# Fitting a helical minibinder to a Crp/Fnr family regulator

A tyrosine, flanked by a glutamine and a histidine, marks the binding site on our target, a Crp/Fnr family transcriptional regulator from Flavicella. Facing it is a 65-residue minibinder with two helices. None of these binders has been made or assayed, and every structure and outcome is a computed prediction.

Target sequence: MNELYIFMNNISPLSETSYNIYMDMCKNKTFKAGTILTEIDTVPEYLYFIKTGVARSFSVTEKGVEYIRSLVSTNNILAATEALITKQPSKVACQCLTDCDVIVVDYNLLTQKCKENIEIAGWYTKILELHYMNSQKINTELLTMNATQRYLILQKRIPNIDNLINQYHIASRLGITPIQLSRIRKKLYSK

Starting binder: MTELEFAIEEAMFQLKIIDDLLKMIEEKGGASDEDLEDLEEFVEYFKGKVEKVKEAAERERRERQ

Structure prediction before any mutation:
Amino acid sequence: MNELYIFMNNISPLSETSYNIYMDMCKNKTFKAGTILTEIDTVPEYLYFIKTGVARSFSVTEKGVEYIRSLVSTNNILAATEALITKQPSKVACQCLTDCDVIVVDYNLLTQKCKENIEIAGWYTKILELHYMNSQKINTELLTMNATQRYLILQKRIPNIDNLINQYHIASRLGITPIQLSRIRKKLYSK
Amino acid sequence: MTELEFAIEEAMFQLKIIDDLLKMIEEKGGASDEDLEDLEEFVEYFKGKVEKVKEAAERERRERQ
């Protein structure tokens, strides 16, 4: 039983034939922590499906200060999506924060296969809808929740995150300082 | 970036956290018990990052041989 096929088929029905067509354009790769998957100011070519590990997208200010755009883990997609769609140099970088097992997908080939195969197009459309809804959910959380509530939700989305990545990245994703994060953790988990 | 470069960057982030805490203590003119607990904990995290740098450096040297 192929776990990836089951996962994809549950999102949108795919015949085994369509699944095999999809997988033929994909590459399974492992990347070490710190690997840059997408560089700022380059035109990206790939989507990345994270099987294991944690990765981020981030921007860099003119002074060299990094800030997190997203944290992505198991069964989620990481991409410089705007740059892929517009074919423009990316304003964000994508980077592994842990060792990652990743499926690498050529975006142009994916969009070509979508024109040729309604099941692949249906699947990709559903993925985009889920991604949009997730982005809307995160925006609502930022507008309506305090940092403690957002931290608890982040822990549910990425189990064991506190042991997987640097507290700097967690705090950046939450829009707080590492000192503030430390105080939140103490209030939640110590006497 | 290389594994070593990443490990160094992670250590530098932790060092900045320590620096920020010390500056906050200086600005307010004293340290609470919670500040001192944070300082000790952040230093332990930094030690952990240094170990990662050492491990990455050793792997890089072995790969060059």

That tyrosine is the target's Y168. To one side lies a patch formed by A33, G34, Q95 and L97. To the other, a helix presents P178, I179, S182 and the basic residues R183, K186 and K187. The binder's first helix runs from the patch past Y168 to I179, while its second brings acidic side chains toward the basic residues.

Each design changes the parent sequence, meaning the best binder so far, and is judged against it.

## 1. E34W

With E34W, the modelled interface improves. In the binder's second helix, E34 rests against the target's R183 and forms a salt bridge with it. Tryptophan gives up the charge pairing but reaches across R183, K186 and K187. Arginine and lysine have long hydrocarbon stems beneath their charged tips, and covering these with a broad ring probably repays the lost salt bridge. W34 enters the parent sequence.

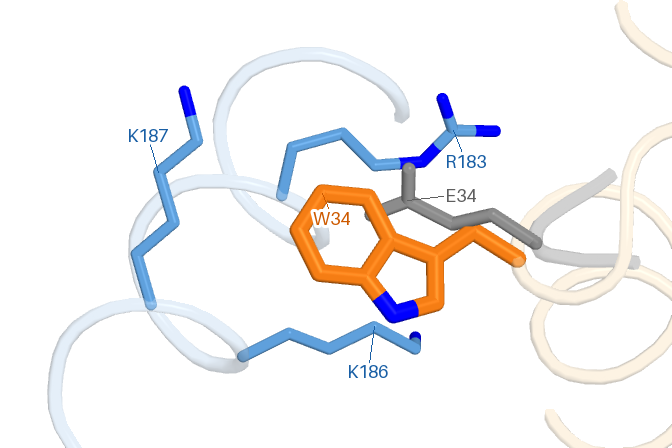
E34W beside the target's R183, K186 and K187, with the old side chain in gray, the new one in orange and target residues in blue. Only one of the repeated predictions is pictured each time, with dashes for its possible hydrogen bonds; the text counts only contacts that most of the models share.

## 2. Y45Q

Y45Q is expected to hurt badly. The binder's Y45, farther along the second helix, only grazes the target's Q167, yet with glutamine there the binder has no reliably predicted placement. So light a contact does not explain so large an effect. The parent sequence keeps Y45.

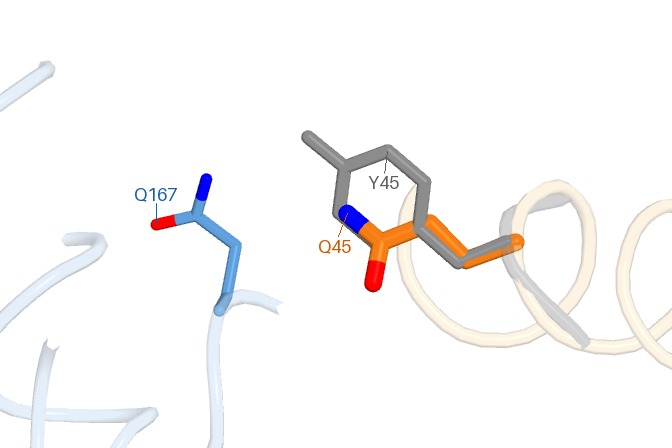
Y45Q near the target's Q167, with the variant laid onto the parent's pose.

## 3. M1A and E41I

The modelled interface deteriorates sharply when M1A and E41I are combined. In the parent, the binder's terminal M1 brushes the target's G34, I36 and Q95, and E41 in the second helix forms a salt bridge with the target's K186. Alanine shortens the first side chain, and isoleucine removes the charge of the second. The variant cannot be placed with confidence, and the damage cannot be assigned to either change. Both are dropped.

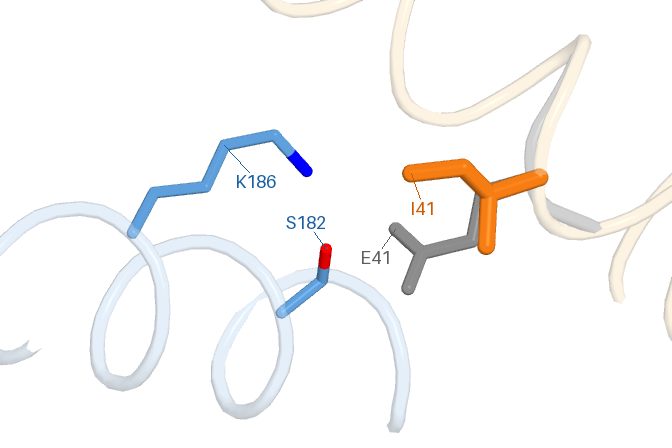
E41I near the target's S182 and K186, with the variant superimposed on the parent's pose.

## 4. F13I and M24L

Together, F13I and M24L are expected to hurt severely. Both lie in the binder's first helix, where F13 rests on the target's Y168 and M24 skims I179. The variant's position on the target is uncertain, so its contacts cannot be read. Isoleucine branches close to the backbone and may suit a helix facing Y168 poorly, but M24L could also be responsible. The parent sequence stands.

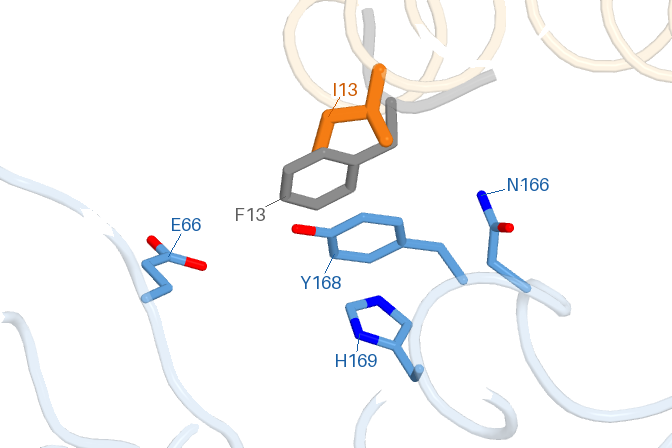
F13I near the target's N166, Y168 and H169, with the variant overlaid on the parent's pose.

## 5. E9K, F13L and Y45Q

Combining E9K, F13L and Y45Q improves the modelled interface. The binder's E9, in the first helix, sits near the like-charged E66 of the target. Lysine makes only faint contact with E66 but plausibly relieves the repulsion. The binder's L13 preserves the contact with Y168, and Q45 lightly touches the target's Q167 and R185.

Y45Q, so damaging alone in design 2, is thus acceptable in this company: the effect of a change can depend on the rest of the sequence. No one change can claim the gain, and all three join the parent sequence.

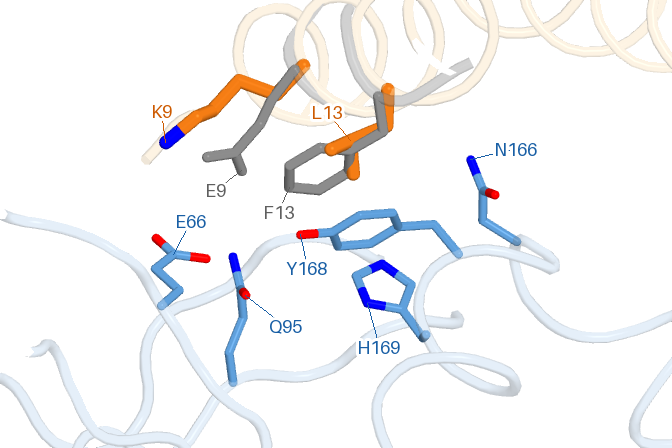
F13L and E9K with the target's E66, N166, Y168 and H169.

## 6. E41D

E41D leaves the modelled interface about level. Aspartate is one carbon shorter than glutamate but still forms the salt bridge with the target's K186, which probably explains the tolerance. Elsewhere, the binder's M1 settles against the target's G34, to no evident advantage. The parent sequence is unchanged.

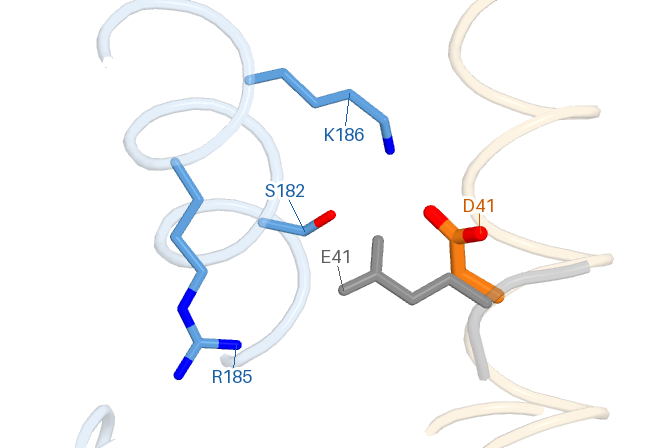
E41D alongside the target's S182, R185 and K186.

## 7. E44K

Little difference is expected from E44K. Neither glutamate nor lysine at this position in the binder's second helix makes a lasting contact with the target, so the charge reversal presumably goes unfelt at the interface. The change is not kept.

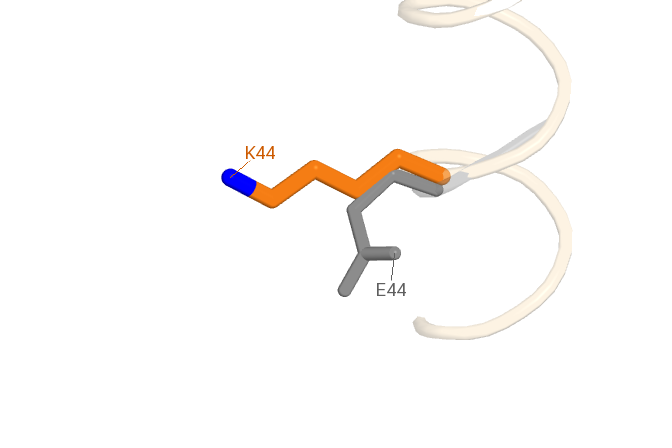
E44K, with no target residue close enough to be drawn.

## 8. E41D and K49Y

Pairing E41D with K49Y is expected to help. The binder's D41 now only brushes the target's K186, while Y49, in the second helix, lies against the target's N166 as the lysine did. An unfavorable approach between the binder's R59 and the target's K32 also disappears.

Because E41D alone made little difference to the same parent, K49Y is the likely source of the gain. A flat ring may offer the asparagine a better surface than a flexible lysine does. Both changes pass into the parent sequence.

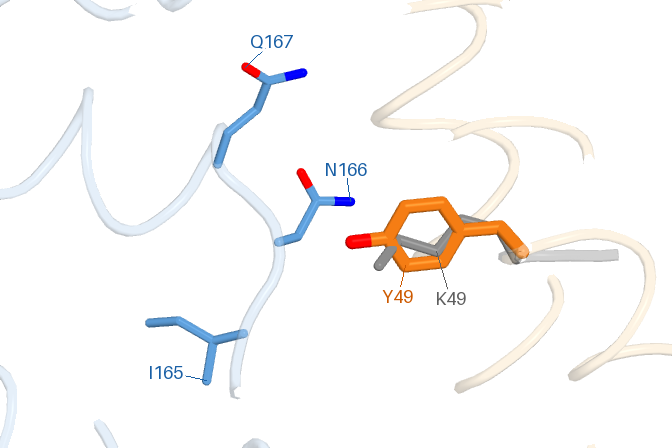
K49Y beside the target's I165, N166 and Q167.

## 9. E3Y, E10D and L13F

With E3Y, E10D and L13F, all in the binder's first helix, the modelled interface deteriorates greatly. E3 only skims the target's K32 and A33, whereas Y3 leans on K32. F13 touches the target's H169 as well as Y168.

The binder's E10, however, makes a backbone hydrogen bond with the target's N166 and a further hydrogen bond to H169, and the shorter D10 keeps only the former. That loss is a plausible cause, though it is not isolated. None of the changes is retained.

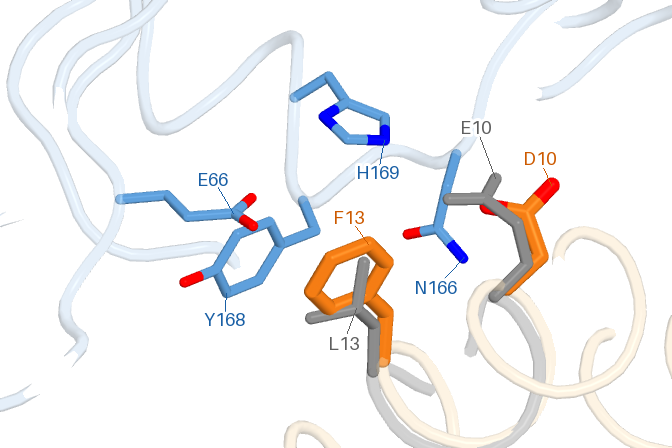
L13F and E10D near the target's N166, Y168 and H169.

## 10. E3M and D41Y

E3M with D41Y is expected to hurt. The binder's M3 makes firmer contact with the target's K32, and Y41 trades a faint touch on K186 for a hydrogen bond to R185. Nearby, the binder's E37 goes from resting against K186 to forming a salt bridge with it, and W34 and Y49 gain hydrogen bonds to K186 and N166, respectively. These mostly favorable-looking contacts do not account for the decline, and the parent sequence stays.

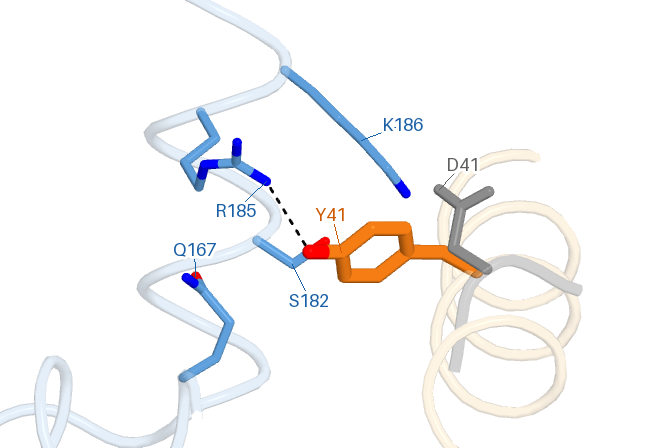
D41Y among the target's Q167, S182, R185 and K186.

## 11. K9Y, D38E and F42I

A large deterioration of the modelled interface follows K9Y, D38E and F42I. The binder's K9 has no steady partner in this parent, while Y9 hydrogen-bonds to the target's R56 and E66 and lies against E66 and H169.

The losses are in the binder's second helix. D38 hydrogen-bonds to the target's S182 and forms salt bridges with R183 and K186; the longer E38 loses the pairing with K186, and neighboring E37 loses contact with that lysine too. F42 spans the target's Q167, I179 and S182, but I42 holds none of them. These losses probably outweigh what Y9 adds. All three changes are discarded.

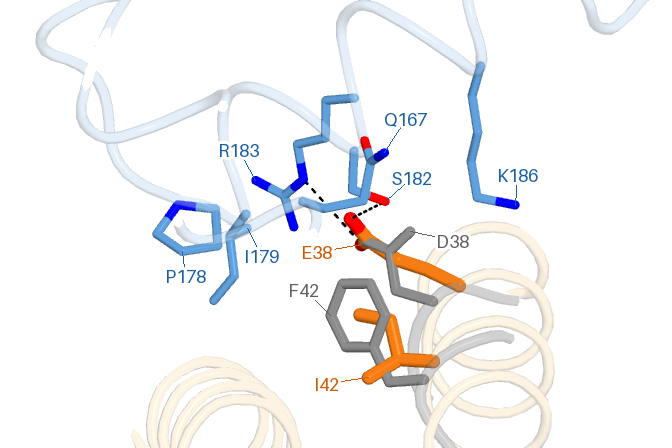
D38E and F42I facing the target's Q167, I179, S182, R183 and K186.

## 12. M1Q, W34E and Y49H

The modelled interface deteriorates under M1Q, W34E and Y49H. The binder's Q1 gains a hydrogen bond to the target's Q95, and H49 adds one to N166 while staying against it. E34 recovers its salt bridge with the target's R183 but gives up the tryptophan's reach to K186 and K187. Design 1 makes this reversal the natural suspect, although the other changes may contribute. The parent sequence is retained.

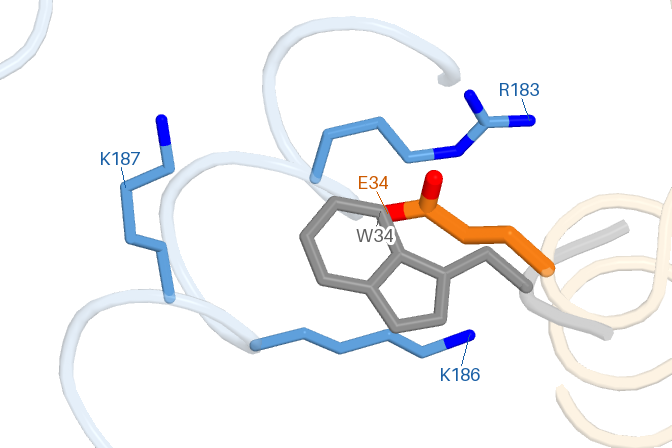
W34E next to the target's R183, K186 and K187.

## 13. M1Q, E10S and D35Y

M1Q, E10S and D35Y are together expected to hurt greatly. This time the binder's Q1 merely brushes the target's G34. S10 keeps the backbone hydrogen bond with the target's N166 but loses the bond to H169. In the second helix, the salt bridge from D35 to the target's R183 gives way to a tyrosine with no steady contact, and W34 slips off K186. Both helices lose polar contacts, so either could be at fault. Nothing is carried forward.

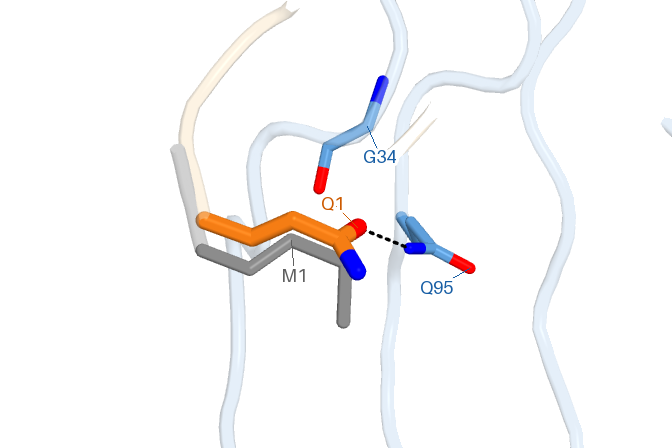
M1Q near the target's G34 and Q95.

## 14. D38Y

On its own, D38Y makes the modelled interface deteriorate steeply. Tyrosine lies against the target's S182 and R183 but replaces neither the aspartate's hydrogen bond to S182 nor its salt bridges with R183 and K186. The binder's W34 and D35 also lose their hold on R183, and a new salt bridge from E37 to K186 does not compensate.

Compare design 1, where exchanging an acid for a ring one helical turn away is expected to help. Position 38 appears to need a compact acid amid its polar partners, and D38 stays.

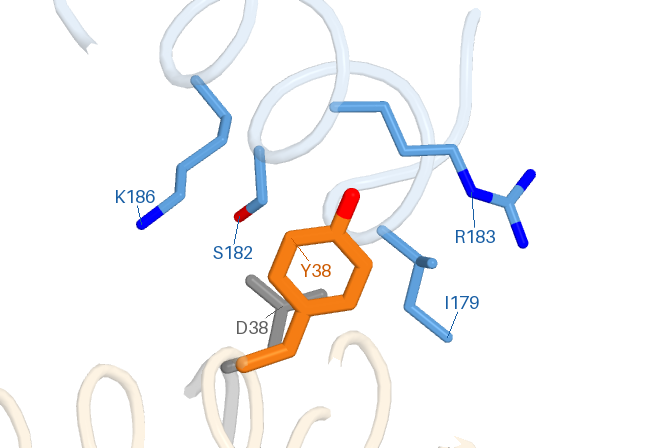
D38Y against the target's I179, S182, R183 and K186.

## 15. D20W

D20W is expected to hurt. In the binder's first helix, D20 just reaches the target's I179, whereas tryptophan lies against both T177 and I179. The added contact does not explain the result, though it shows that covering more surface is no guarantee of a gain. The parent sequence keeps D20.

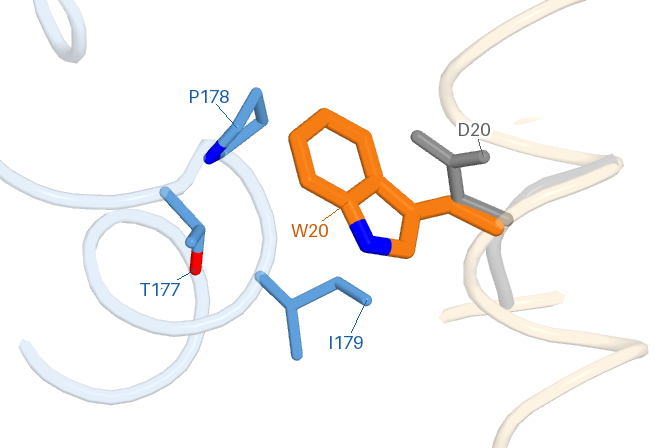
D20W beside the target's T177, P178 and I179.

## 16. Y49W

After Y49W, the modelled interface is essentially unchanged. Tryptophan rests on the target's N166 as tyrosine does, suggesting that the larger ring has little more to offer. The binder's E3 also comes near the like-charged D99 of the target. Y49 remains in the parent sequence.

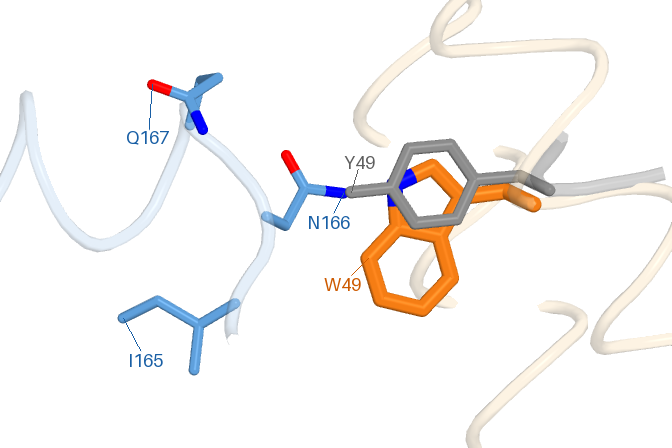
Y49W with the target's I165, N166 and Q167.

## 17. K9R, L13F and W34E

The combination of K9R, L13F and W34E is expected to hurt. The binder's R9 gains a salt bridge with the target's E66, and F13 touches Y168 and H169, but the binder's I17 loses contact with Y168. E34 again pairs with the target's R183 at the expense of K186 and K187, while the binder's E37 switches to a salt bridge with K186. Removing the tryptophan is a likely cost, as in design 12, and the bulkier F13 may displace I17. The changes are set aside.

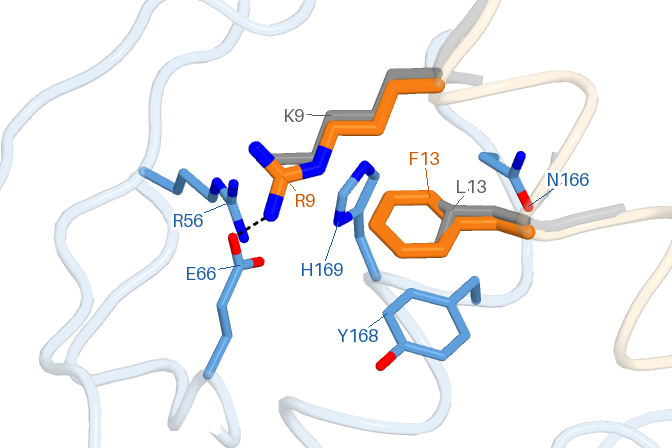
L13F and K9R near the target's R56, E66, Y168 and H169.

## 18. F6I and E10D

With F6I and E10D, the modelled interface deteriorates drastically. In the binder's first helix, F6 covers the target's A33, G34, Q95 and L97, while the smaller I6 reaches only A33 and G34. D10 loses the hydrogen bonds to the target's N166 and H169, retaining just a light touch on N166. Elsewhere, the binder's D38 presses closer to R183. Both changes appear to loosen the same end of the helix, and their shares cannot be separated. Neither is kept.

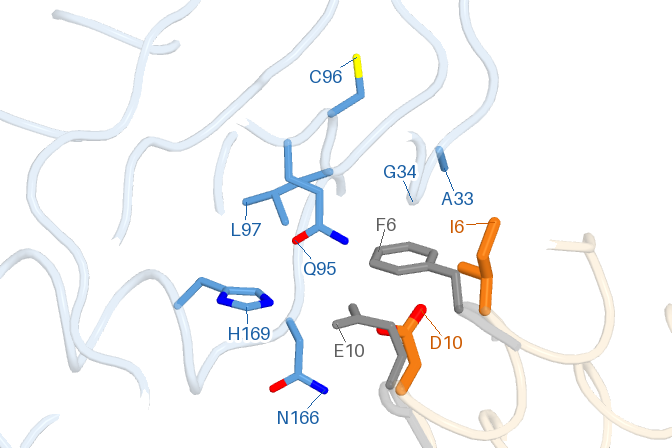
F6I and E10D beside the target's A33, G34, Q95, L97, N166 and H169.

## What the target asks of a binder

Design 8 is the best overall. It carries E9K, F13L, E34W, E41D, Y45Q and K49Y, and its confidently modelled interface is greatly improved over that of the starting binder.

Final binder: MTELEFAIKEAMLQLKIIDDLLKMIEEKGGASDWDLEDLEDFVEQFKGYVEKVKEAAERERRERQ

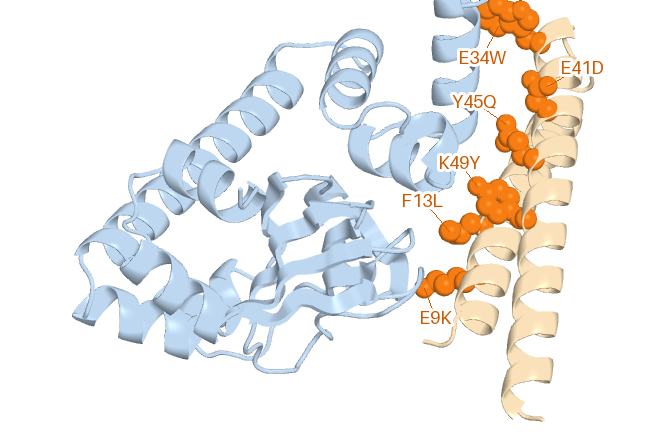
The final complex, with the target in pale blue, the binder in pale orange and side chains that differ from the start as orange spheres.

Along the binder's first helix, the predictions favor F6 over the target patch around G34 and L97, and a glutamate at position 10, long enough to reach H169. Every design that shortens either fares much worse, though always alongside other changes. The binder's nonpolar L13, I17 and L21 cover the target's Y168, P178 and I179. A lysine at position 9 avoids setting an acid against the target's E66.

Along the second helix, the predictions favor a broad ring at position 34 across the target's R183, K186 and K187, with the acids D35 and D38 supplying salt bridges. The evidence for W34 and D38 is the most direct, since each position is varied alone. The binder's F42 spans the target's Q167, I179 and S182, and a tyrosine or tryptophan at position 49 suits N166. Q45 hydrogen-bonds to the target's Q167 in the final model, but is favored only together with K9 and L13.

The predictions argue against a bulky ring at binder positions 20 or 38, a return to glutamate at 34 and, less directly, smaller side chains at 6, 10 or 42. New contacts at the margins are seldom expected to make up for disturbing these central ones.